# A minibinder against a helix-turn-helix protein

A phenylalanine projects from a helix of the target, a helix-turn-helix domain-containing protein from Gammaproteobacteria, and two helices of a 63-residue minibinder gather around its ring. All structures and binding changes described here come from computational prediction, with nothing measured at the bench.

Target sequence: MIQYIKLNNTNQIQINDSGKGVYYALIWFWKGRKTKISYGELSDKSGVSDHGIRFWLRALRNIGVIDIDDESHYLSFTLKHIERDNVEFIYSNF

Starting binder: SDAAVEAAFQAGLFKHDGMSREQLRGFLRWLKEMSQDESLSPELRAYLQKNHDFIYEMSRDFL

A model of the two together, with the target as the first chain:
């Protein structure tokens, strides 16, 4: 069984526990009204390495879950589907 | 042996973002090779290729 993060009926990608951790950390910062954060802060909150952080941010942006404005030491992000609430995790055989 | 390849692929999926550069390059090379292995079903080969491309593209700056 392979886990996917699904956005609406058509956009999904495989995701592992690290990717979920990054997503939930972004939700945590968003609910706290902090949408400009360092990569270190995201890594600390999610427990995910720098490579994993960059991988999953790019992946989540690619499918449209978040929007990111990346500066030298910071990222600014928006949860693109907060008003639509259409993000879910599913399991499938590929 | 679709089942053996599927098991190895799932193991890599669980941990690819924690791999070293060399481990990740090896995993990607393996994915590419398996995606071209005619002993595997076309469905599995297509899926391996899709995930190779996904992981490669999202990891470009790391590789």

That ring is target Phe55. The binder's first helix runs past target Ile2, Gln14 and Asn16, while its third lies against His51, Phe55 and Arg58. Both reach target Phe94. Each design is built on the best so far, the incumbent, and judged against it.

## 1. His16Phe

Binder His16, in the first helix, rests against target Phe55. Once His16Phe is introduced, the predicted interaction weakens sharply. The binder has no reliable placement, so contacts cannot explain the loss, and the start remains the incumbent.

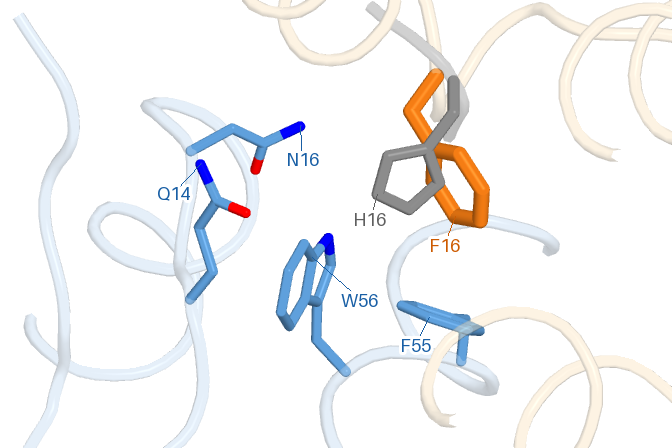
His16Phe, with the old side chain gray, the new one orange, and target Gln14, Asn16, Phe55 and Trp56 blue. Dashes in these pictures mark polar contacts in a single prediction; only those that persist from model to model count as bonds in the text.

## 2. Phe14Ala and Phe62Tyr

Binder Phe14 only grazes target Asn16, and binder Phe62 leans on target His51. For the double variant, predicted binding improves greatly, and both substitutions are carried forward. Ala14 makes a backbone hydrogen bond to Asn16, Tyr62 stays on His51, and binder Asp17 gains contact with target Trp56. Losing a bulky ring may let the first helix settle, but neither substitution can be credited alone.

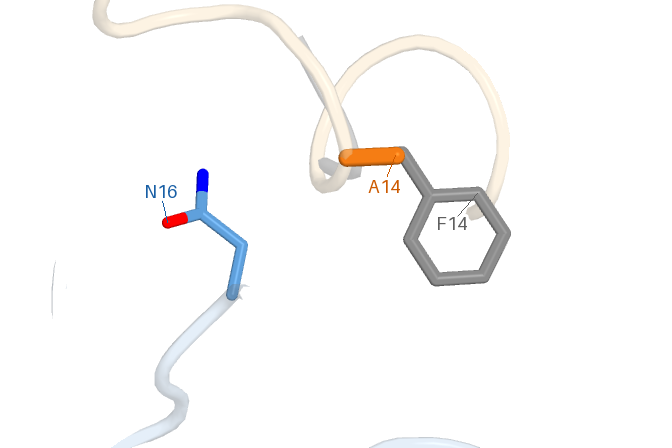
Phe14Ala beside target Asn16.

## 3. Met58Val

Binder Met58, in the third helix, lies among target Phe55, Arg58, Ala59 and Asn62. According to the structural model, Met58Val greatly decreases binding. No dependable complex emerges. Short, branched valine probably cannot span the surface that methionine covers, and it suits a helix less well.

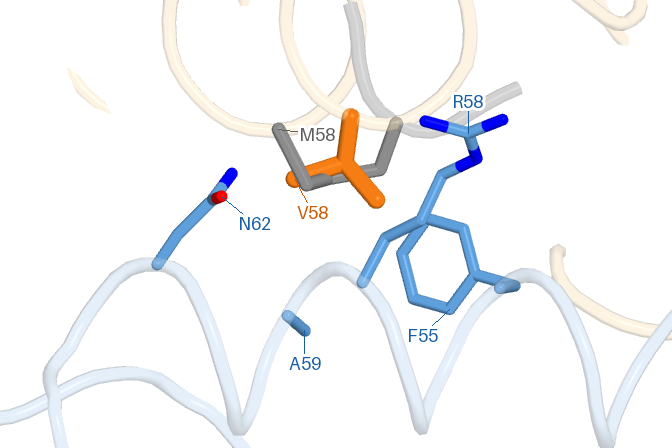
Met58Val with target Phe55, Arg58, Ala59 and Asn62.

## 4. Tyr62Asn

Near the binder's C-terminus, Tyr62 contacts target His51. Tyr62Asn hurts predicted binding, so tyrosine stays. Asparagine still reaches His51 and binder Ser59 now meets target Phe55, but binder Asp17 loses its backbone hydrogen bond to target Ser49. An aromatic ring likely offers the histidine a broader face than a small amide does.

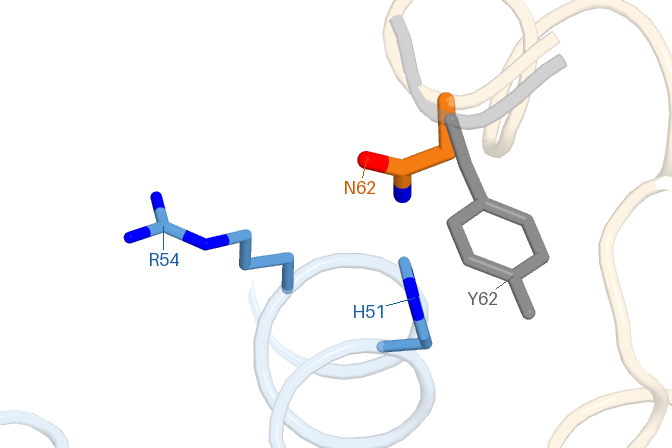
Tyr62Asn near target His51 and Arg54.

## 5. His16Phe

With Ala14 and Tyr62 in place, binder His16 still touches target Phe55. The binder with His16Phe is predicted to underperform the incumbent by a wide margin. Its placement is again uncertain, though the result suggests that histidine's smaller size or polarity matters here.

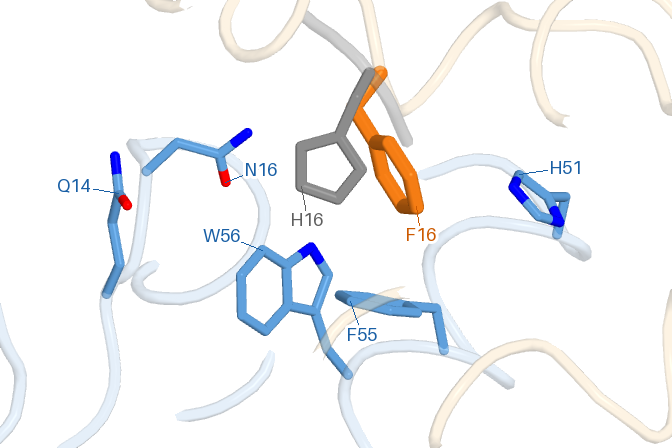
His16Phe among target Asn16, His51, Phe55 and Trp56.

## 6. Asp17Gln

Binder Asp17 hydrogen-bonds to target Asn16 and Ser18, makes a backbone bond to Ser49 and touches Trp56. Once Asp17Gln is introduced, the modelled interaction weakens severely, leaving no trustworthy pose. Glutamine can form hydrogen bonds too, but it is longer and neutral, and this polar niche may need a short carboxylate.

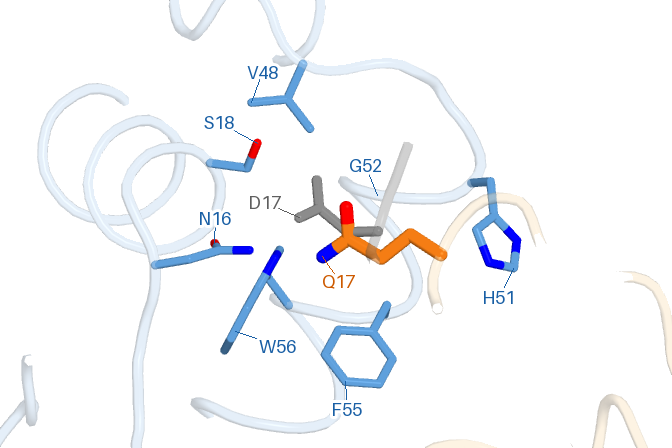
Asp17Gln with target Asn16, Ser18, Gly52 and Trp56.

## 7. Glu6Leu

Binder Glu6, early in the first helix, lies against the target's terminal Phe94. For the Glu6Leu variant, computed binding improves, and it becomes the incumbent. Leucine keeps that contact, and binder Gln10 gains a hydrogen bond to the backbone of target Met1. A hydrocarbon side chain is plausibly a better neighbour for the phenyl ring than a charged one.

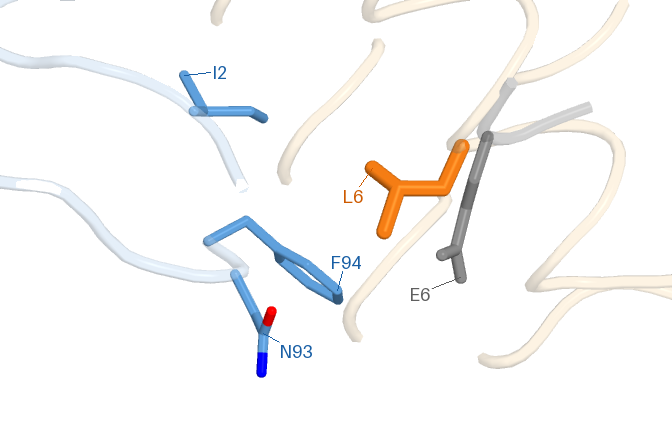
Glu6Leu near target Ile2, Asn93 and Phe94.

## 8. Tyr47Met

Binder Tyr47, in the third helix, contacts target Ile2, Tyr4 and Phe94 and hydrogen-bonds to Tyr4. According to the model, Tyr47Met leaves binding essentially unaffected, and tyrosine is retained. Methionine keeps Ile2 and Phe94 but gives up Tyr4. Binder Gln10 loses its bond to target Met1, while binder Phe54 gains contact with target Phe55. The Tyr4 hydrogen bond appears dispensable.

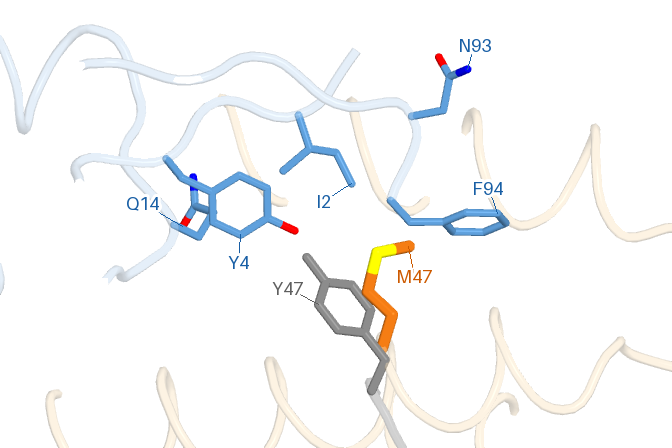
Tyr47Met among target Ile2, Tyr4, Gln14 and Phe94.

## 9. Gln10Lys

Binder Gln10 touches target Ile2 and bonds to the backbone of target Met1. Gln10Lys neither helps nor hurts predicted binding appreciably, so the incumbent stands. Lysine lies along both residues without the hydrogen bond, which may be worth little at the target's chain end.

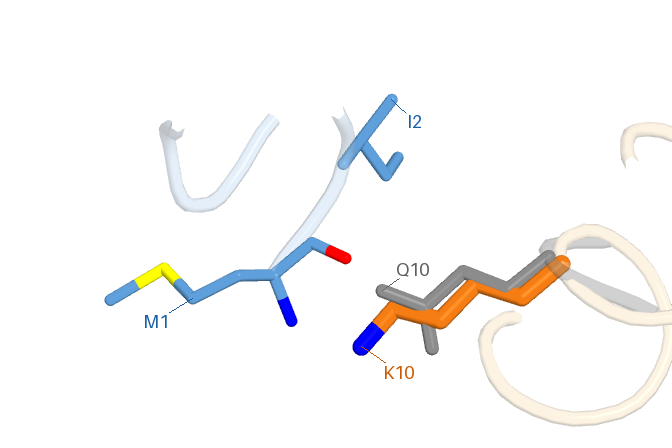
Gln10Lys beside target Met1 and Ile2.

## 10. Leu6Ala and Asp17Tyr

Binder Leu6 meets target Phe94, while binder Asp17 bonds to target Asn16 and Ser18 and nestles against Gly52 and Trp56. The binder with both substitutions is expected to fall far short of the incumbent. It cannot be placed with confidence. Tyrosine may crowd the aspartate's niche and alanine may cover less of Phe94, but their effects cannot be separated.

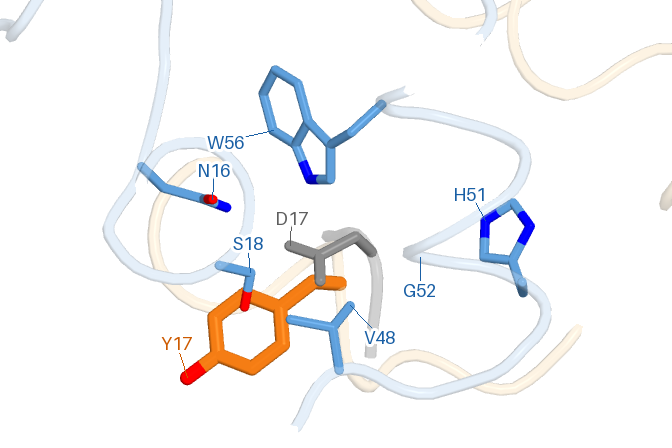
Asp17Tyr, laid onto the earlier design's pose, with target Asn16, Ser18, Gly52 and Trp56.

## 11. His16Phe

In the incumbent carrying Leu6, binder His16 again sits against target Phe55. Once His16Phe is introduced, the predicted interaction weakens greatly. This time there is a pose to inspect: phenylalanine keeps the Phe55 contact, but binder Asp17 loses touch with target Trp56. The larger, nonpolar ring may disturb its neighbour, although so small a change hardly explains so large a loss.

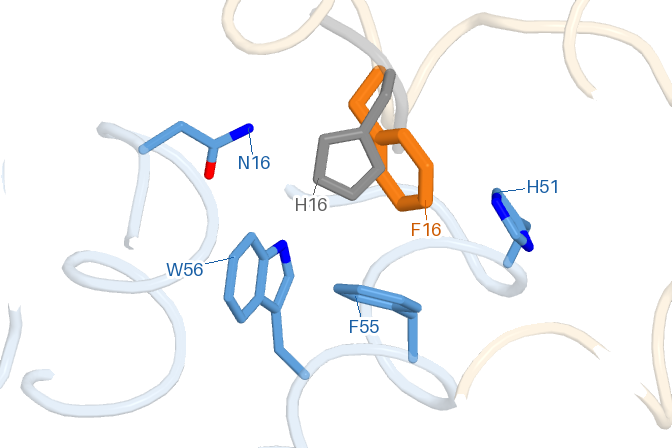
His16Phe with target Asn16, His51, Phe55 and Trp56.

## 12. Asp17Leu

Binder Asp17, bonded to target Asn16 and Ser18, is exchanged for a nonpolar residue of similar shape. For the Asp17Leu variant, modelled binding deteriorates steeply, and no convincing arrangement remains. Shape alone seems insufficient, presumably because leucine's side chain cannot accept those hydrogen bonds.

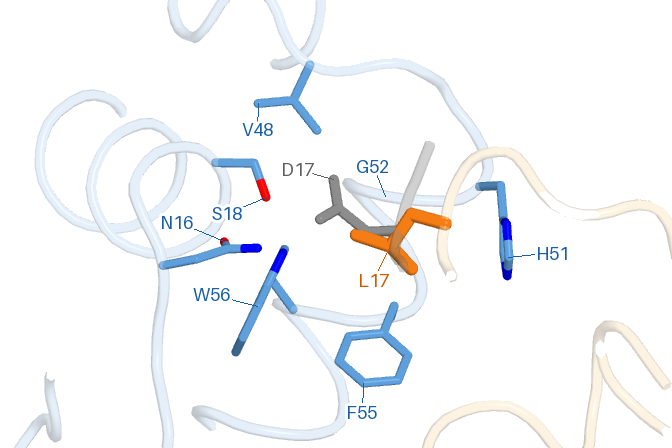
Asp17Leu near target Asn16, Ser18, Gly52 and Trp56.

## 13. Tyr47His

Binder Tyr47 sits among target Ile2, Tyr4 and Phe94. According to the model, Tyr47His leaves binding about where it was, and it is not adopted. Histidine keeps Phe94 and the Tyr4 hydrogen bond but loses Ile2. Binder Glu43 now reaches Phe94, and binder Gln10 touches target Met1 without bonding to it. Position 47 seems tolerant, perhaps because each residue tried still meets Phe94.

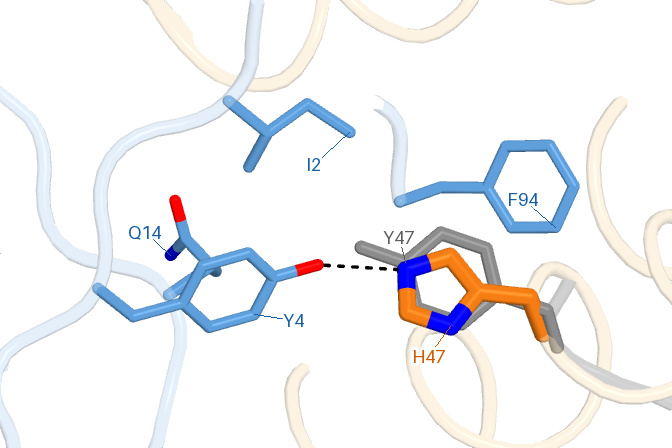
Tyr47His with target Ile2, Tyr4, Gln14 and Phe94.

## 14. Leu13Phe

Binder Leu13 contacts target Ile2 and Gln14 and makes a backbone hydrogen bond to Asn16. Leu13Phe helps predicted binding and gives the new incumbent. The ring leaves Ile2 and spreads across target Gln14, Ile15, Asn16 and Trp56, with the backbone bond intact, probably filling space that leucine leaves open.

Its neighbours adjust as well. Binder Asp17 now hydrogen-bonds to Trp56, binder Tyr47 switches its hydrogen bond from target Tyr4 to Gln14, and binder Phe9 releases Ile2.

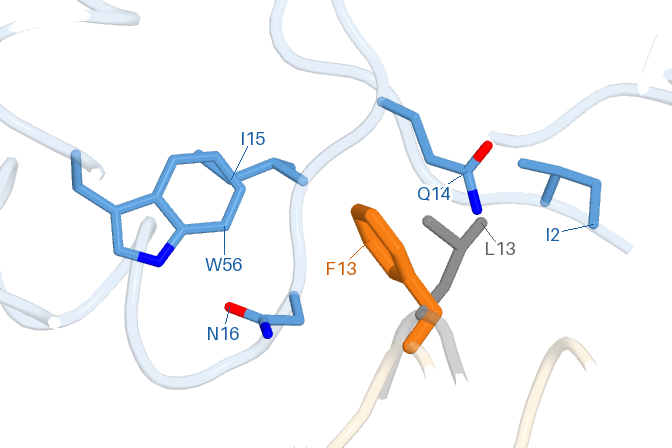
Leu13Phe among target Ile2, Gln14, Ile15, Asn16 and Trp56.

## 15. Ile55Val

Binder Ile55, in the third helix, abuts target Phe55. The binder with Ile55Val roughly matches the incumbent in predicted binding, and isoleucine stays. Valine preserves the contact, although binder Tyr47 slips off target Ile2. Isoleucine's extra carbon apparently adds little.

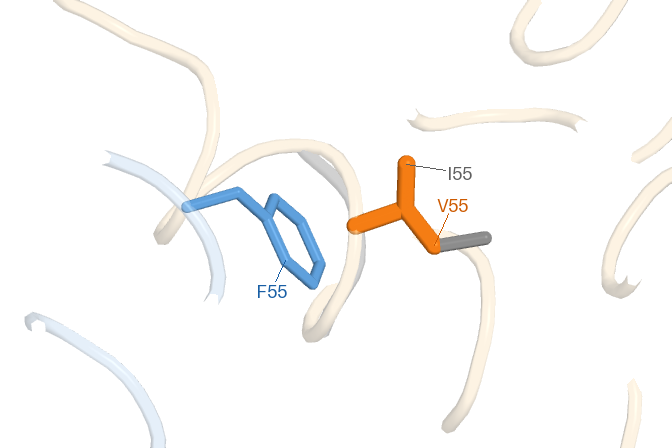
Binder Ile55Val beside target Phe55.

## 16. Phe13Tyr

Binder Phe13 covers target Gln14, Ile15, Asn16 and Trp56. Once Phe13Tyr is introduced, the computed interaction weakens. Tyrosine gains a hydrogen bond to the Gln14 backbone but loses Trp56, and binder Asp17 parts from target Gly52. Accommodating the hydroxyl may pull the ring from the tryptophan, which leucine also fails to reach.

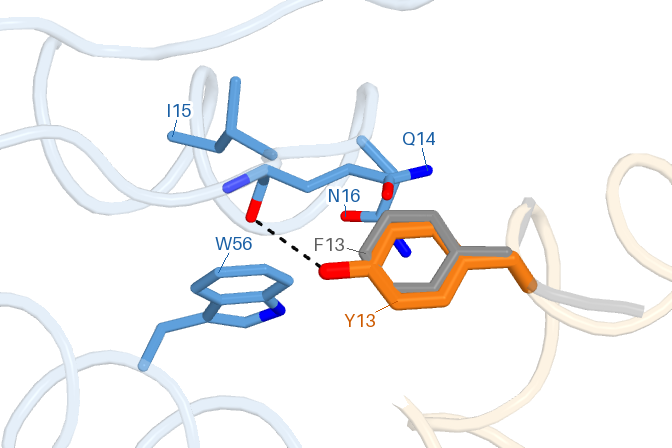
Phe13Tyr with target Gln14, Ile15, Asn16 and Trp56.

## 17. Asp17Met

Binder Asp17 now hydrogen-bonds to target Asn16, Ser18 and Trp56, makes a backbone bond to Ser49 and touches Gly52. For the Asp17Met variant, predicted binding deteriorates drastically, with no reliable complex. Like the other replacements here, methionine lacks the compact carboxylate that these donors seem to require.

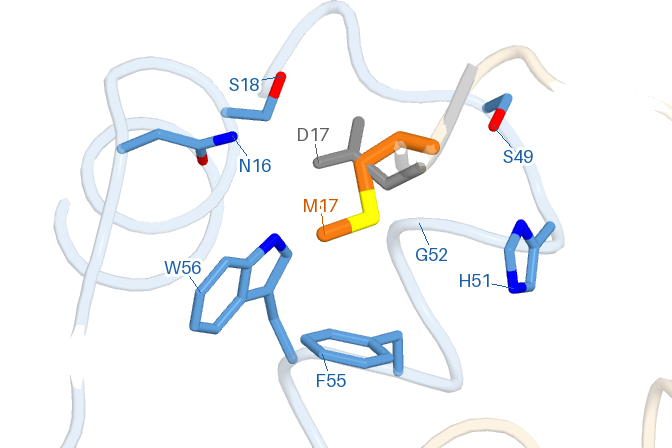
Asp17Met near target Asn16, Ser18, Ser49, Gly52 and Trp56.

## What the predictions favor

Design 14 is the best of the series. It carries Glu6Leu, Leu13Phe, Phe14Ala and Phe62Tyr, has a confidently modelled interface, and is predicted to bind far better than the start.

Final binder: SDAAVLAAFQAGFAKHDGMSREQLRGFLRWLKEMSQDESLSPELRAYLQKNHDFIYEMSRDYL

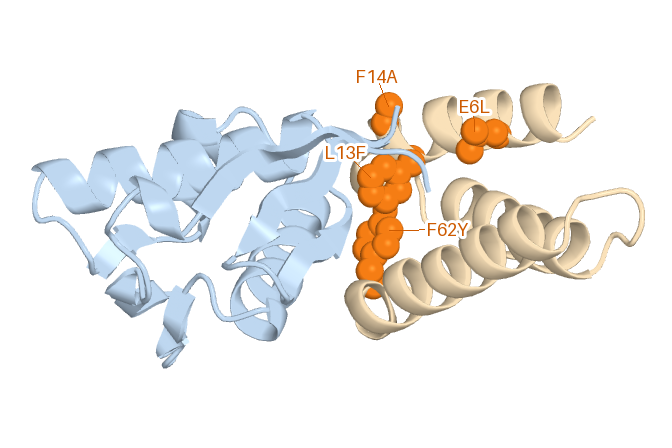
The whole final complex, with the target pale blue, the binder pale orange and side chains that differ from the start as orange spheres.

On the binder's first helix, the predictions favor aspartate at 17, accepting hydrogen bonds from target Asn16, Ser18 and Trp56, and histidine at 16 against target Phe55. They prefer nonpolar partners nearby: phenylalanine at 13, reaching Trp56, and leucine at 6 on target Phe94. Alanine at 14 is supported only together with tyrosine at 62.

On the third helix, they favor a long, flexible methionine at 58 across target Phe55, Arg58 and Ala59, and aromatic tyrosine at 62 against target His51. Binder Phe54 adds hydrophobic contact and binder Asp61 forms a salt bridge with Arg58, though neither is varied. There is latitude at binder positions 10, 47 and 55, at least for the residues tried.

The substitutions to avoid, on these predictions, are chiefly a neutral or bulky replacement for binder Asp17, phenylalanine at 16 and valine at 58, followed by tyrosine at 13 and asparagine at 62.